Minibinder design against a DUF3168 protein

The site on the DUF3168 domain-containing protein from Nocardioides simplex posed a problem of mixed chemistry. Aspartates and glutamates lined a helix, interspersed with small residues, while neighbouring strands offered both polar and hydrophobic side chains. A binder had to cover this surface while compensating charged groups for the water they lost.

Target sequence: MSDIATLVAFLTGDPLVRVYELNKVPERPEHPYVVLSLSHAAPGPATSDGHKSTPKRIVARAFARTADGLEEVCAALDGRLNGRALPLPDSPVAEFEMSTDVDRDAATTGVLGSLMTYKF

Starting minibinder, 83 residues: SRREEAEERFRRILERFRLADPELEADLPLGREMRRVLQELVDDPGVDLAGVAAQLKAVRPQVQNPRMRGYANYFGHRVARLA

In silico complex, binder last:
């Protein structure tokens, strides 16, 4: 199972019922939902043993029709990820990086979105 | 004053975040109370928003309930962007 599929399974459930991989989002998903992807962060400084790491980044895009719903999903995401060991090889620990507002689609009205990133 | 009342309410809500039991489910009404008081503070030009964001950042490591800590992180970043 891919790392992204593992993370989707890890995050899916109460209260994050609807978590999708970036390329597997239904055409008209029910709200609230989360879209998850992985990317590579800029390489960090070398470790004390000379080994360079190339940290990965979890990119989570949360969408909801109300501010309360968006806040609940984002709080739940952070509670499952921030400072927590991930169910991946070597149990890497994710740390919050940044967040910003996003729109899912310029033609979509009444949908609120937040992008949150975590490095591991 | 109204500002002083809102700032006092914000501090009381921060304390409730800090004291939230880590073994219980998230206090969703408390998350809603925080959003409402922050809306009042953001809308008041006399409020030091950087100071509000700093308080949210400072409380976050003291919040043991993971979802309430997530609220503190979420709100703290949003207020910081507006400051």
């Amino acid at each position: 199972m891919s790392d992204i599929a593992t993370l989707v399974a890890f995050l899916t459930g109460d209260p994050l019922v609807r978590v999708y991989e970036l390329n597997k989002v239904p055409e008209r998903p029910e709200h609230p939902y989360v879209v998850l992807s992985l990317s590579h962060a800029a390489p960090g400084p070398a470790t004390s043993d000379g080994h360079k790491s190339t940290p990965k980044r979890i990119v989570a895009r949360a969408f909801a029709r109300t501010a309360d719903g968006l806040e609940e999903v984002c709080a739940a995401l952070d509670g499952r990820l921030n400072g927590r060991a991930l169910p991946l090889p070597d149990s890497p620990v994710a740390e919050f990086e940044m967040s910003t507002d996003v729109d899912r689609d310029a033609a979509t009205t009444g949908v609120l979105g937040s992008l949150m990133t975590y490095k591991f | 004053s109204r500002r002083e009342e809102a700032e006092e309410r914000f501090r009381r809500i921060l304390e409730r975040f800090r004291l939230a039991d880590p073994e219980l489910e998230a206090d969703l009404p408390l998350g809603r109370e925080m959003r409402r008081v922050l809306q009042e503070l953001v809308d008041d030009p006399g409020v030091d928003l950087a100071g509000v964001a700093a308080q949210l950042k400072a409380v976050r490591p003291q919040v043991q309930n993971p979802r309430m800590r997530g609220y503190a992180n979420y709100f703290g970043h949003r207020v910081a962007r507006l400051a």

All structures and binding changes described here were computed predictions, not experimental observations. Every swap was made in the binder, on the best design so far, called the baseline.

1. The binder with Leu28 to Lys and Phe75 to Leu was predicted to bind less avidly than the baseline. Leu28, in helix 2, had rested against target Glu72, and Phe75, in helix 4, against target Glu71. The variant could not be placed reliably. Lost packing may have outweighed any benefit of a positive charge near these acids, but neither swap was tested alone.

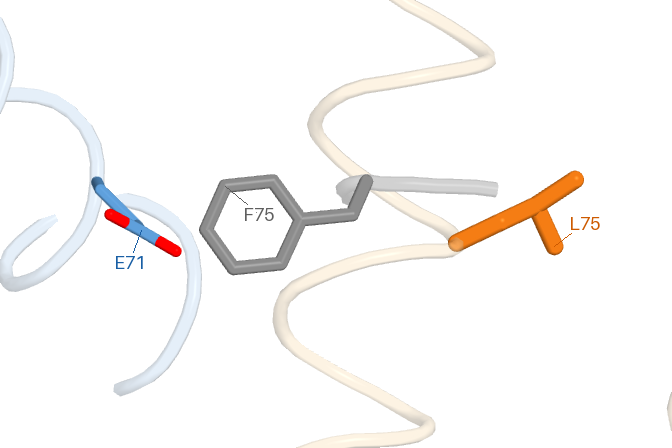
Phe75 to Leu beside target Glu71, with the old side chain gray, the new one orange and target residues blue. Dashes in these pictures mark polar contacts in a single prediction; some don't hold up in repeat predictions, and the text doesn't count them.

2. The Arg69 to Val variant's affinity was estimated to be far lower than the baseline's. Arg69, in helix 4, had sat near the like charge of target Arg84, so removing it might have seemed helpful. No dependable binding geometry emerged, and the original contact did not explain the loss.

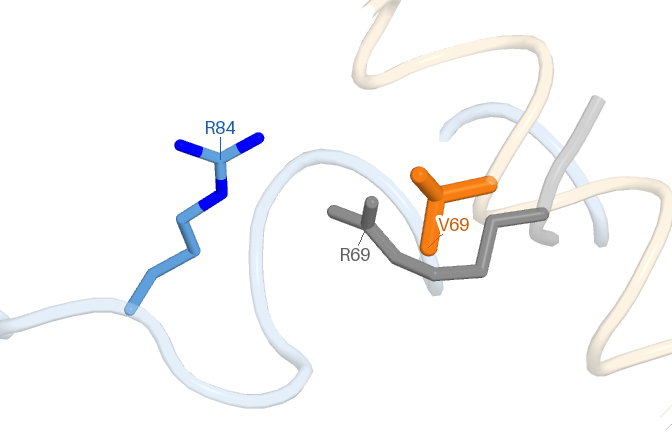
Arg69 to Val, shown with target Arg84.

3. Relative to the baseline, Arg35 to Ser with Tyr71 to His made the modelled interaction much weaker. Arg35, in helix 2, had formed salt bridges with target Asp68 and Glu71, while Tyr71, in helix 4, had lain against target Glu71 and Ala75. The new arrangement was uncertain, but the smaller side chains plausibly gave up both charge pairing and surface coverage.

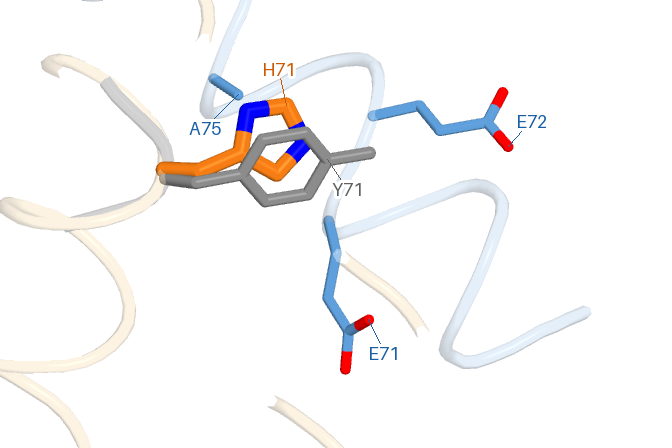
Tyr71 to His, overlaid on the baseline pose, with target Glu71, Glu72 and Ala75.

4. Predicted affinity following Arg60 to Gln and Arg78 to Met turned out far lower. Arg60, in helix 3, had only grazed target Asn82, whereas Arg78, in helix 4, had made a salt bridge with target Asp101. The variant found no convincing position. Removing positive charges opposite an acidic surface was a likely cause, though the share of each swap was unknown.

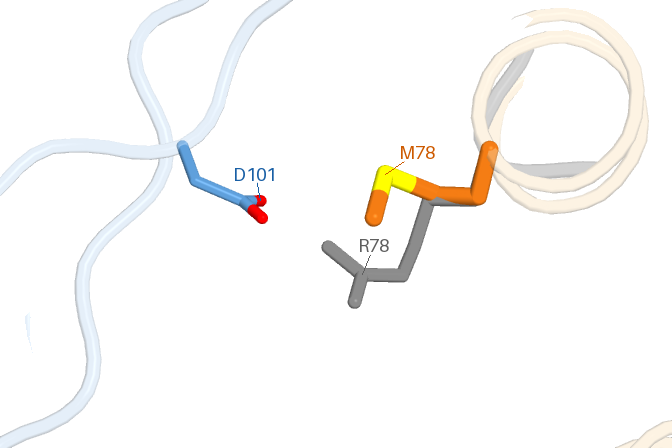
Arg78 to Met, overlaid on the baseline pose, with target Asp101.

5. Once Asn73 to Leu was introduced, the design became a weaker binder in the prediction. Asn73, in helix 4, had hydrogen-bonded to target Asp78 and nestled against both that residue and target Phe96. Leucine's contacts could not be assigned. Its side chain is similar in size but cannot donate a hydrogen bond, which suggested that the carboxylate needed a polar partner.

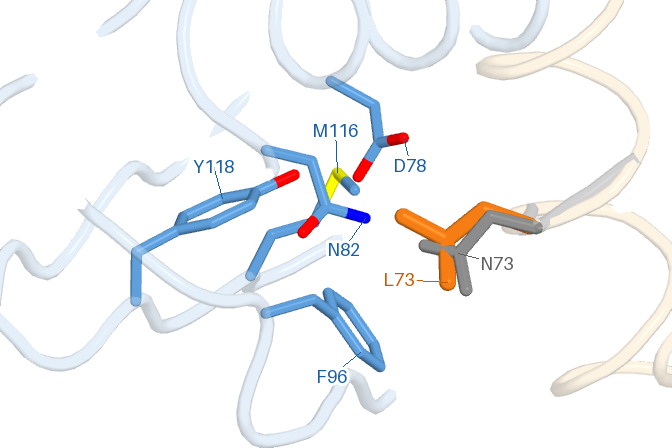
Asn73 to Leu, overlaid on the baseline pose, with target Asp78, Asn82 and Phe96.

6. The binder with Arg35 to Gln and Arg69 to Glu was expected to bind far less avidly than the baseline. Glutamate could in principle have paired with target Arg84, but no trustworthy complex supported that idea. Neutral glutamine could not keep the salt bridges to target Asp68 and Glu71, and together the swaps probably made the binder's charge less suited to the site.

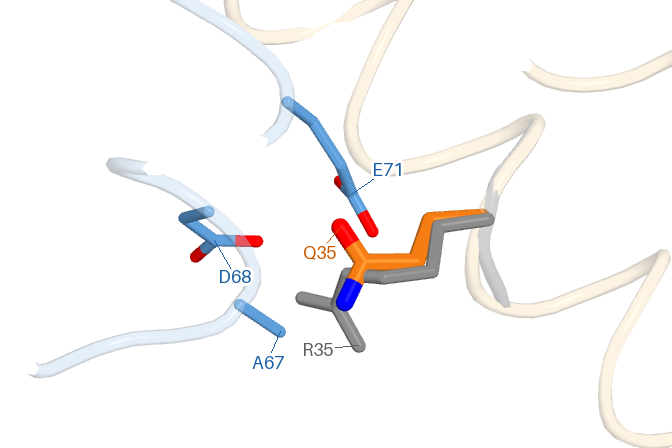
Arg35 to Gln, overlaid on the baseline pose, with target Ala67, Asp68 and Glu71.

7. The Arg78 to Pro variant's affinity was estimated to be much lower than the baseline's. Its placement was unresolved. Proline could not replace the salt bridge to target Asp101, and it also lacks the backbone hydrogen that holds a helical turn together. Lost charge, distortion of helix 4 or both could have been responsible.

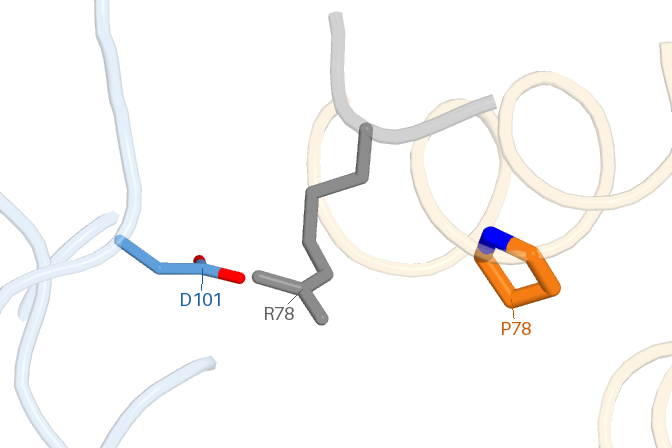
Arg78 to Pro, overlaid on the baseline pose, with target Asp101.

8. Relative to the baseline, Leu28 to Ile with Asn73 to Asp made the computed interaction weaker. The variant had no well-defined bound position. Aspartate would have set a negative charge where asparagine had donated a hydrogen bond to target Asp78, and isoleucine's branching may have altered the fit against target Glu72. The effects could not be separated.

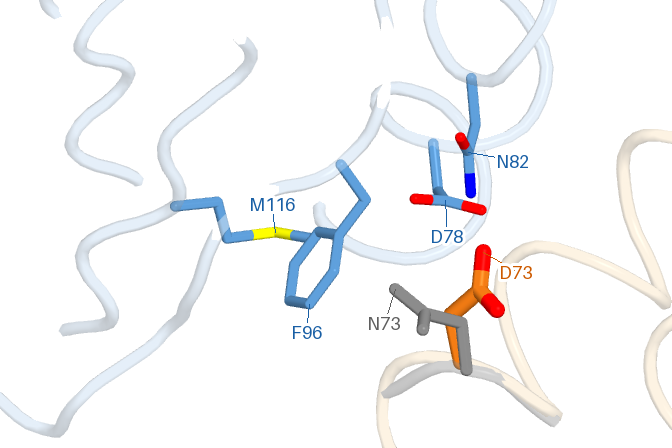
Asn73 to Asp, overlaid on the baseline pose, with target Asp78, Asn82 and Phe96.

9. Modelled affinity following Tyr71 to Leu and Phe75 to Ile came out far lower. Both rings had leaned on target Glu71, and the tyrosine had also covered target Ala75. New contacts could not be read with confidence, but hydrophobic character alone apparently did not replace this aromatic pair. The starting design remained the baseline.

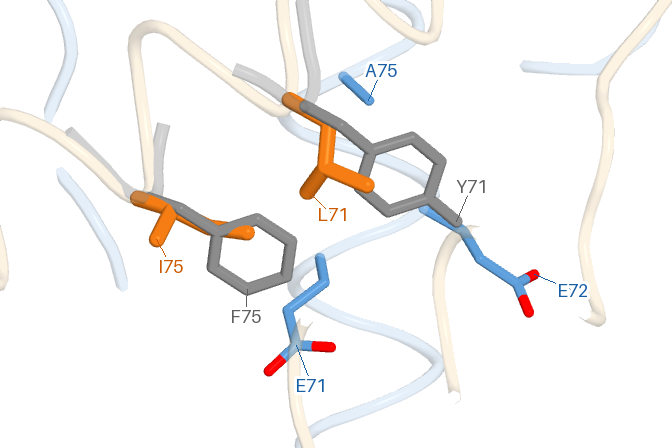
Tyr71 to Leu and Phe75 to Ile, overlaid on the baseline pose, with target Glu71, Glu72 and Ala75.

10. Once Tyr74 to Val was introduced, the design was predicted to be a much tighter binder. The tyrosine, in helix 4, had pressed against target Glu71 and Cys74, whereas valine touched only the cysteine. Elsewhere, binder Arg32 and Arg78 gained salt bridges to target Glu72 and Glu71, respectively, and binder Arg67 met target Ala76, although binder Asn73 lost contact with target Phe96. The smaller side chain may have let the helices settle so that surrounding charges could pair. This variant became the baseline.

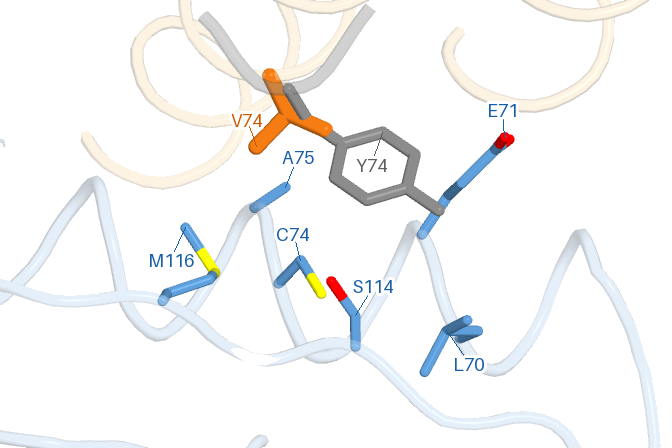
Tyr74 to Val among target Leu70, Glu71, Cys74, Ala75 and Met116.

11. The binder with Arg60 to Tyr and His77 to Gln was expected to bind far more avidly than the baseline. In that baseline, Arg60 had formed a salt bridge with target Asp78 and touched target Asn82; tyrosine instead hydrogen-bonded to that asparagine. In helix 4, His77 had contacted target Phe96 and Ser99, and glutamine kept only the phenylalanine contact. A better polar fit may have outweighed the lost salt bridge, but neither swap could be credited alone. Both were carried forward.

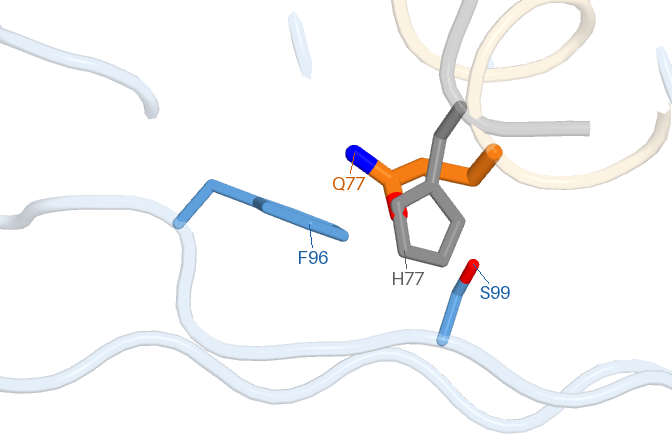
His77 to Gln, shown with target Phe96 and Ser99.

12. The Asn73 to Trp variant's affinity was estimated to be far below the new baseline's. Asparagine had still been lying against target Asp78 and hydrogen-bonding to it, while the tryptophan variant gave no credible complex. The bulky ring probably could not reproduce that geometry. With the leucine and aspartate trials, this pointed to a preference for a compact hydrogen-bond donor.

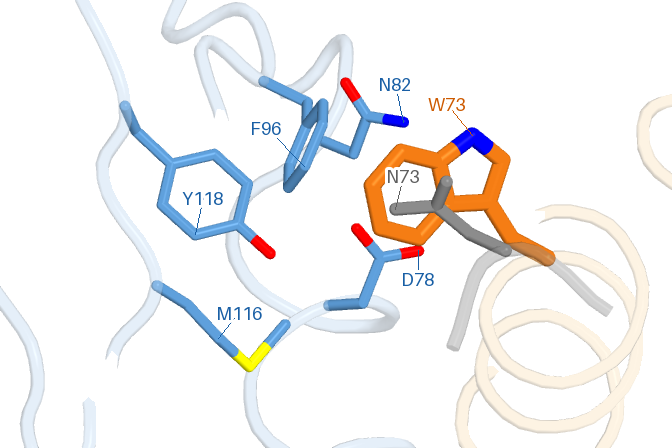
Asn73 to Trp, shown with target Asp78, Asn82, Phe96, Met116 and Tyr118.

13. Relative to the baseline, Arg67 to Gly with Asn73 to Ser made the predicted interaction much weaker. Arg67, early in helix 4, had made a salt bridge with target Asp14 and rested on target Ala76; glycine merely brushed target Ala75. Serine kept the hydrogen bond to target Asp78 but lost the packing. Binder Gln77 gained a hydrogen bond to target Ser99, while binder Glu25 came near the like charge of target Asp14. The lost contacts, that repulsion and glycine's flexibility could all have contributed.

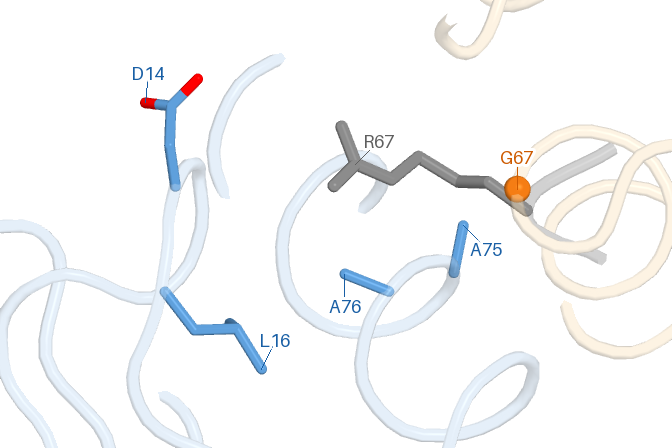
Arg67 to Gly, shown with target Asp14, Leu16, Ala75 and Ala76.

14. Computed affinity following Asp21 to Glu and Glu23 to Asp turned out higher. Neither loop position had a persistent target contact before or after, but binder Leu24 and Leu28 both gained packing against target Leu16. Because the swaps preserved charge, the altered side-chain lengths may have adjusted the loop and the start of helix 2. Both joined the baseline.

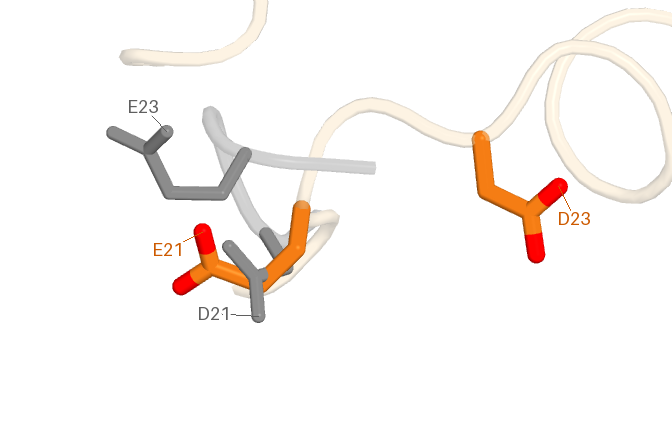
Asp21 to Glu and Glu23 to Asp, with no target residue near enough to draw.

15. Once Arg2 to Glu and Ala26 to Lys were introduced, the design became a weaker binder in the model. These positions, in helices 1 and 2, held no lasting contact with the target in either version, so the contacts offered no explanation. The baseline was kept.

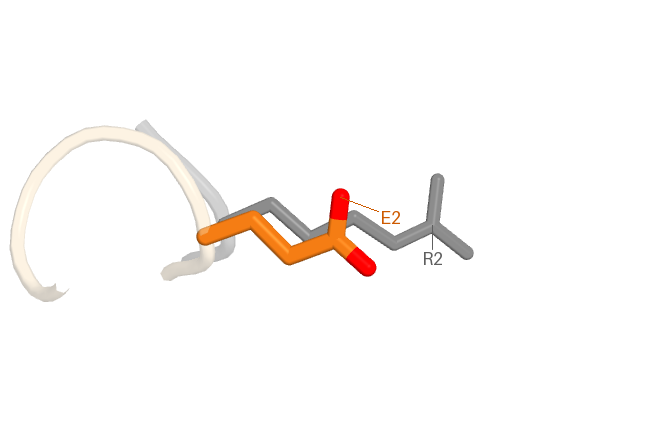
Arg2 to Glu, with no target residue within drawing range.

16. The binder with Gly70 to Lys and Arg78 to Asn was predicted to bind far less avidly than the baseline. Gly70, in helix 4, had skimmed target Ala75, Asp78 and Gly79, and binder Arg78 had paired with target Glu71. The variant's orientation was uncertain. Lysine probably crowded a spot where the helices ran close together, while asparagine could not supply the salt bridge.

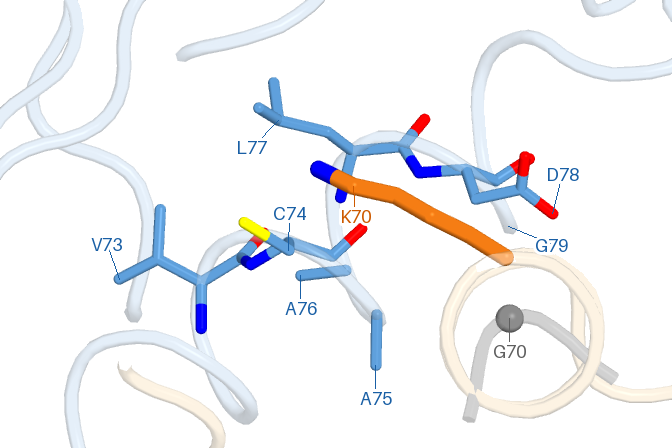
Gly70 to Lys, overlaid on the baseline pose, with target Val73 through Gly79.

17. The Glu40 to Pro variant's affinity was estimated to be much lower than the baseline's. Neither residue engaged the target steadily, yet binder Leu24, Leu28 and Arg32 lost their packing against target Leu16, Glu72 and Asp68, respectively, while binder Arg67 gained contact with target Ala75. The losses all lay in helix 2, as did the swap, suggesting that proline had disturbed that helix.

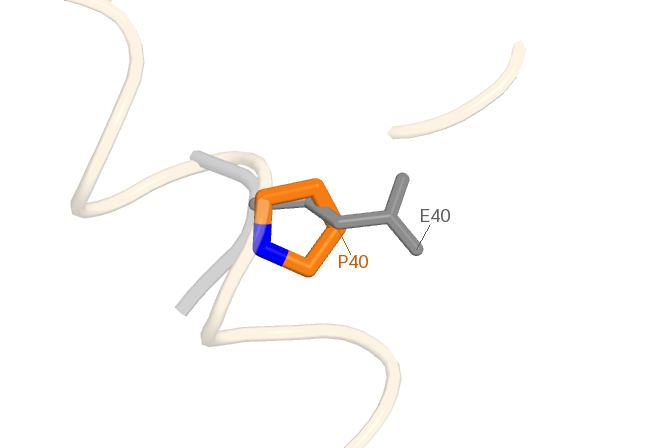
Glu40 to Pro, with no target residue close enough to show.

The best design was that of trial 14, carrying Asp21 to Glu, Glu23 to Asp, Arg60 to Tyr, Tyr74 to Val and His77 to Gln. It was predicted to bind far better than the start, and its interface was modelled with confidence.

Final sequence: SRREEAEERFRRILERFRLAEPDLEADLPLGREMRRVLQELVDDPGVDLAGVAAQLKAVYPQVQNPRMRGYANVFGQRVARLA

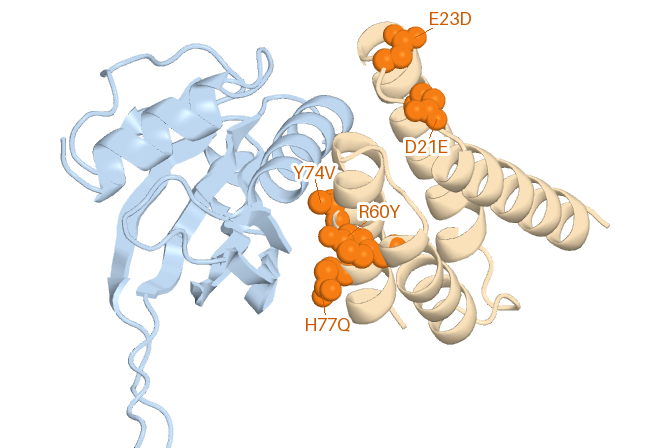
The whole final complex, with the target pale blue, the binder pale orange and side chains that differ from the start as orange spheres.

Overall, the predictions favored a binder that met the target's acids with arginines: Arg32 to target Glu72, Arg35 to target Asp68 and Glu71, Arg67 to target Asp14, Arg78 to target Glu71, and Arg81 to target Asp101. Where binder helix 4 approached the target helix, they favored small residues, most clearly Val74 and probably Gly70, flanked by aromatic Tyr71 and Phe75. The preferred polar partners were binder Asn73 for target Asp78 and binder Tyr60 for target Asn82. Binder Gln77 lay against target Phe96, and binder Leu24 and Leu28 covered target Leu16. Many of these preferences rested on paired swaps or on contacts alone.

The predictions disfavored proline in the interface helices, hydrophobic or bulky replacements for binder Asn73, and combinations that stripped away interface arginines or the aromatic pair. They also favored keeping binder Arg69, despite its like-charged neighbour on the target.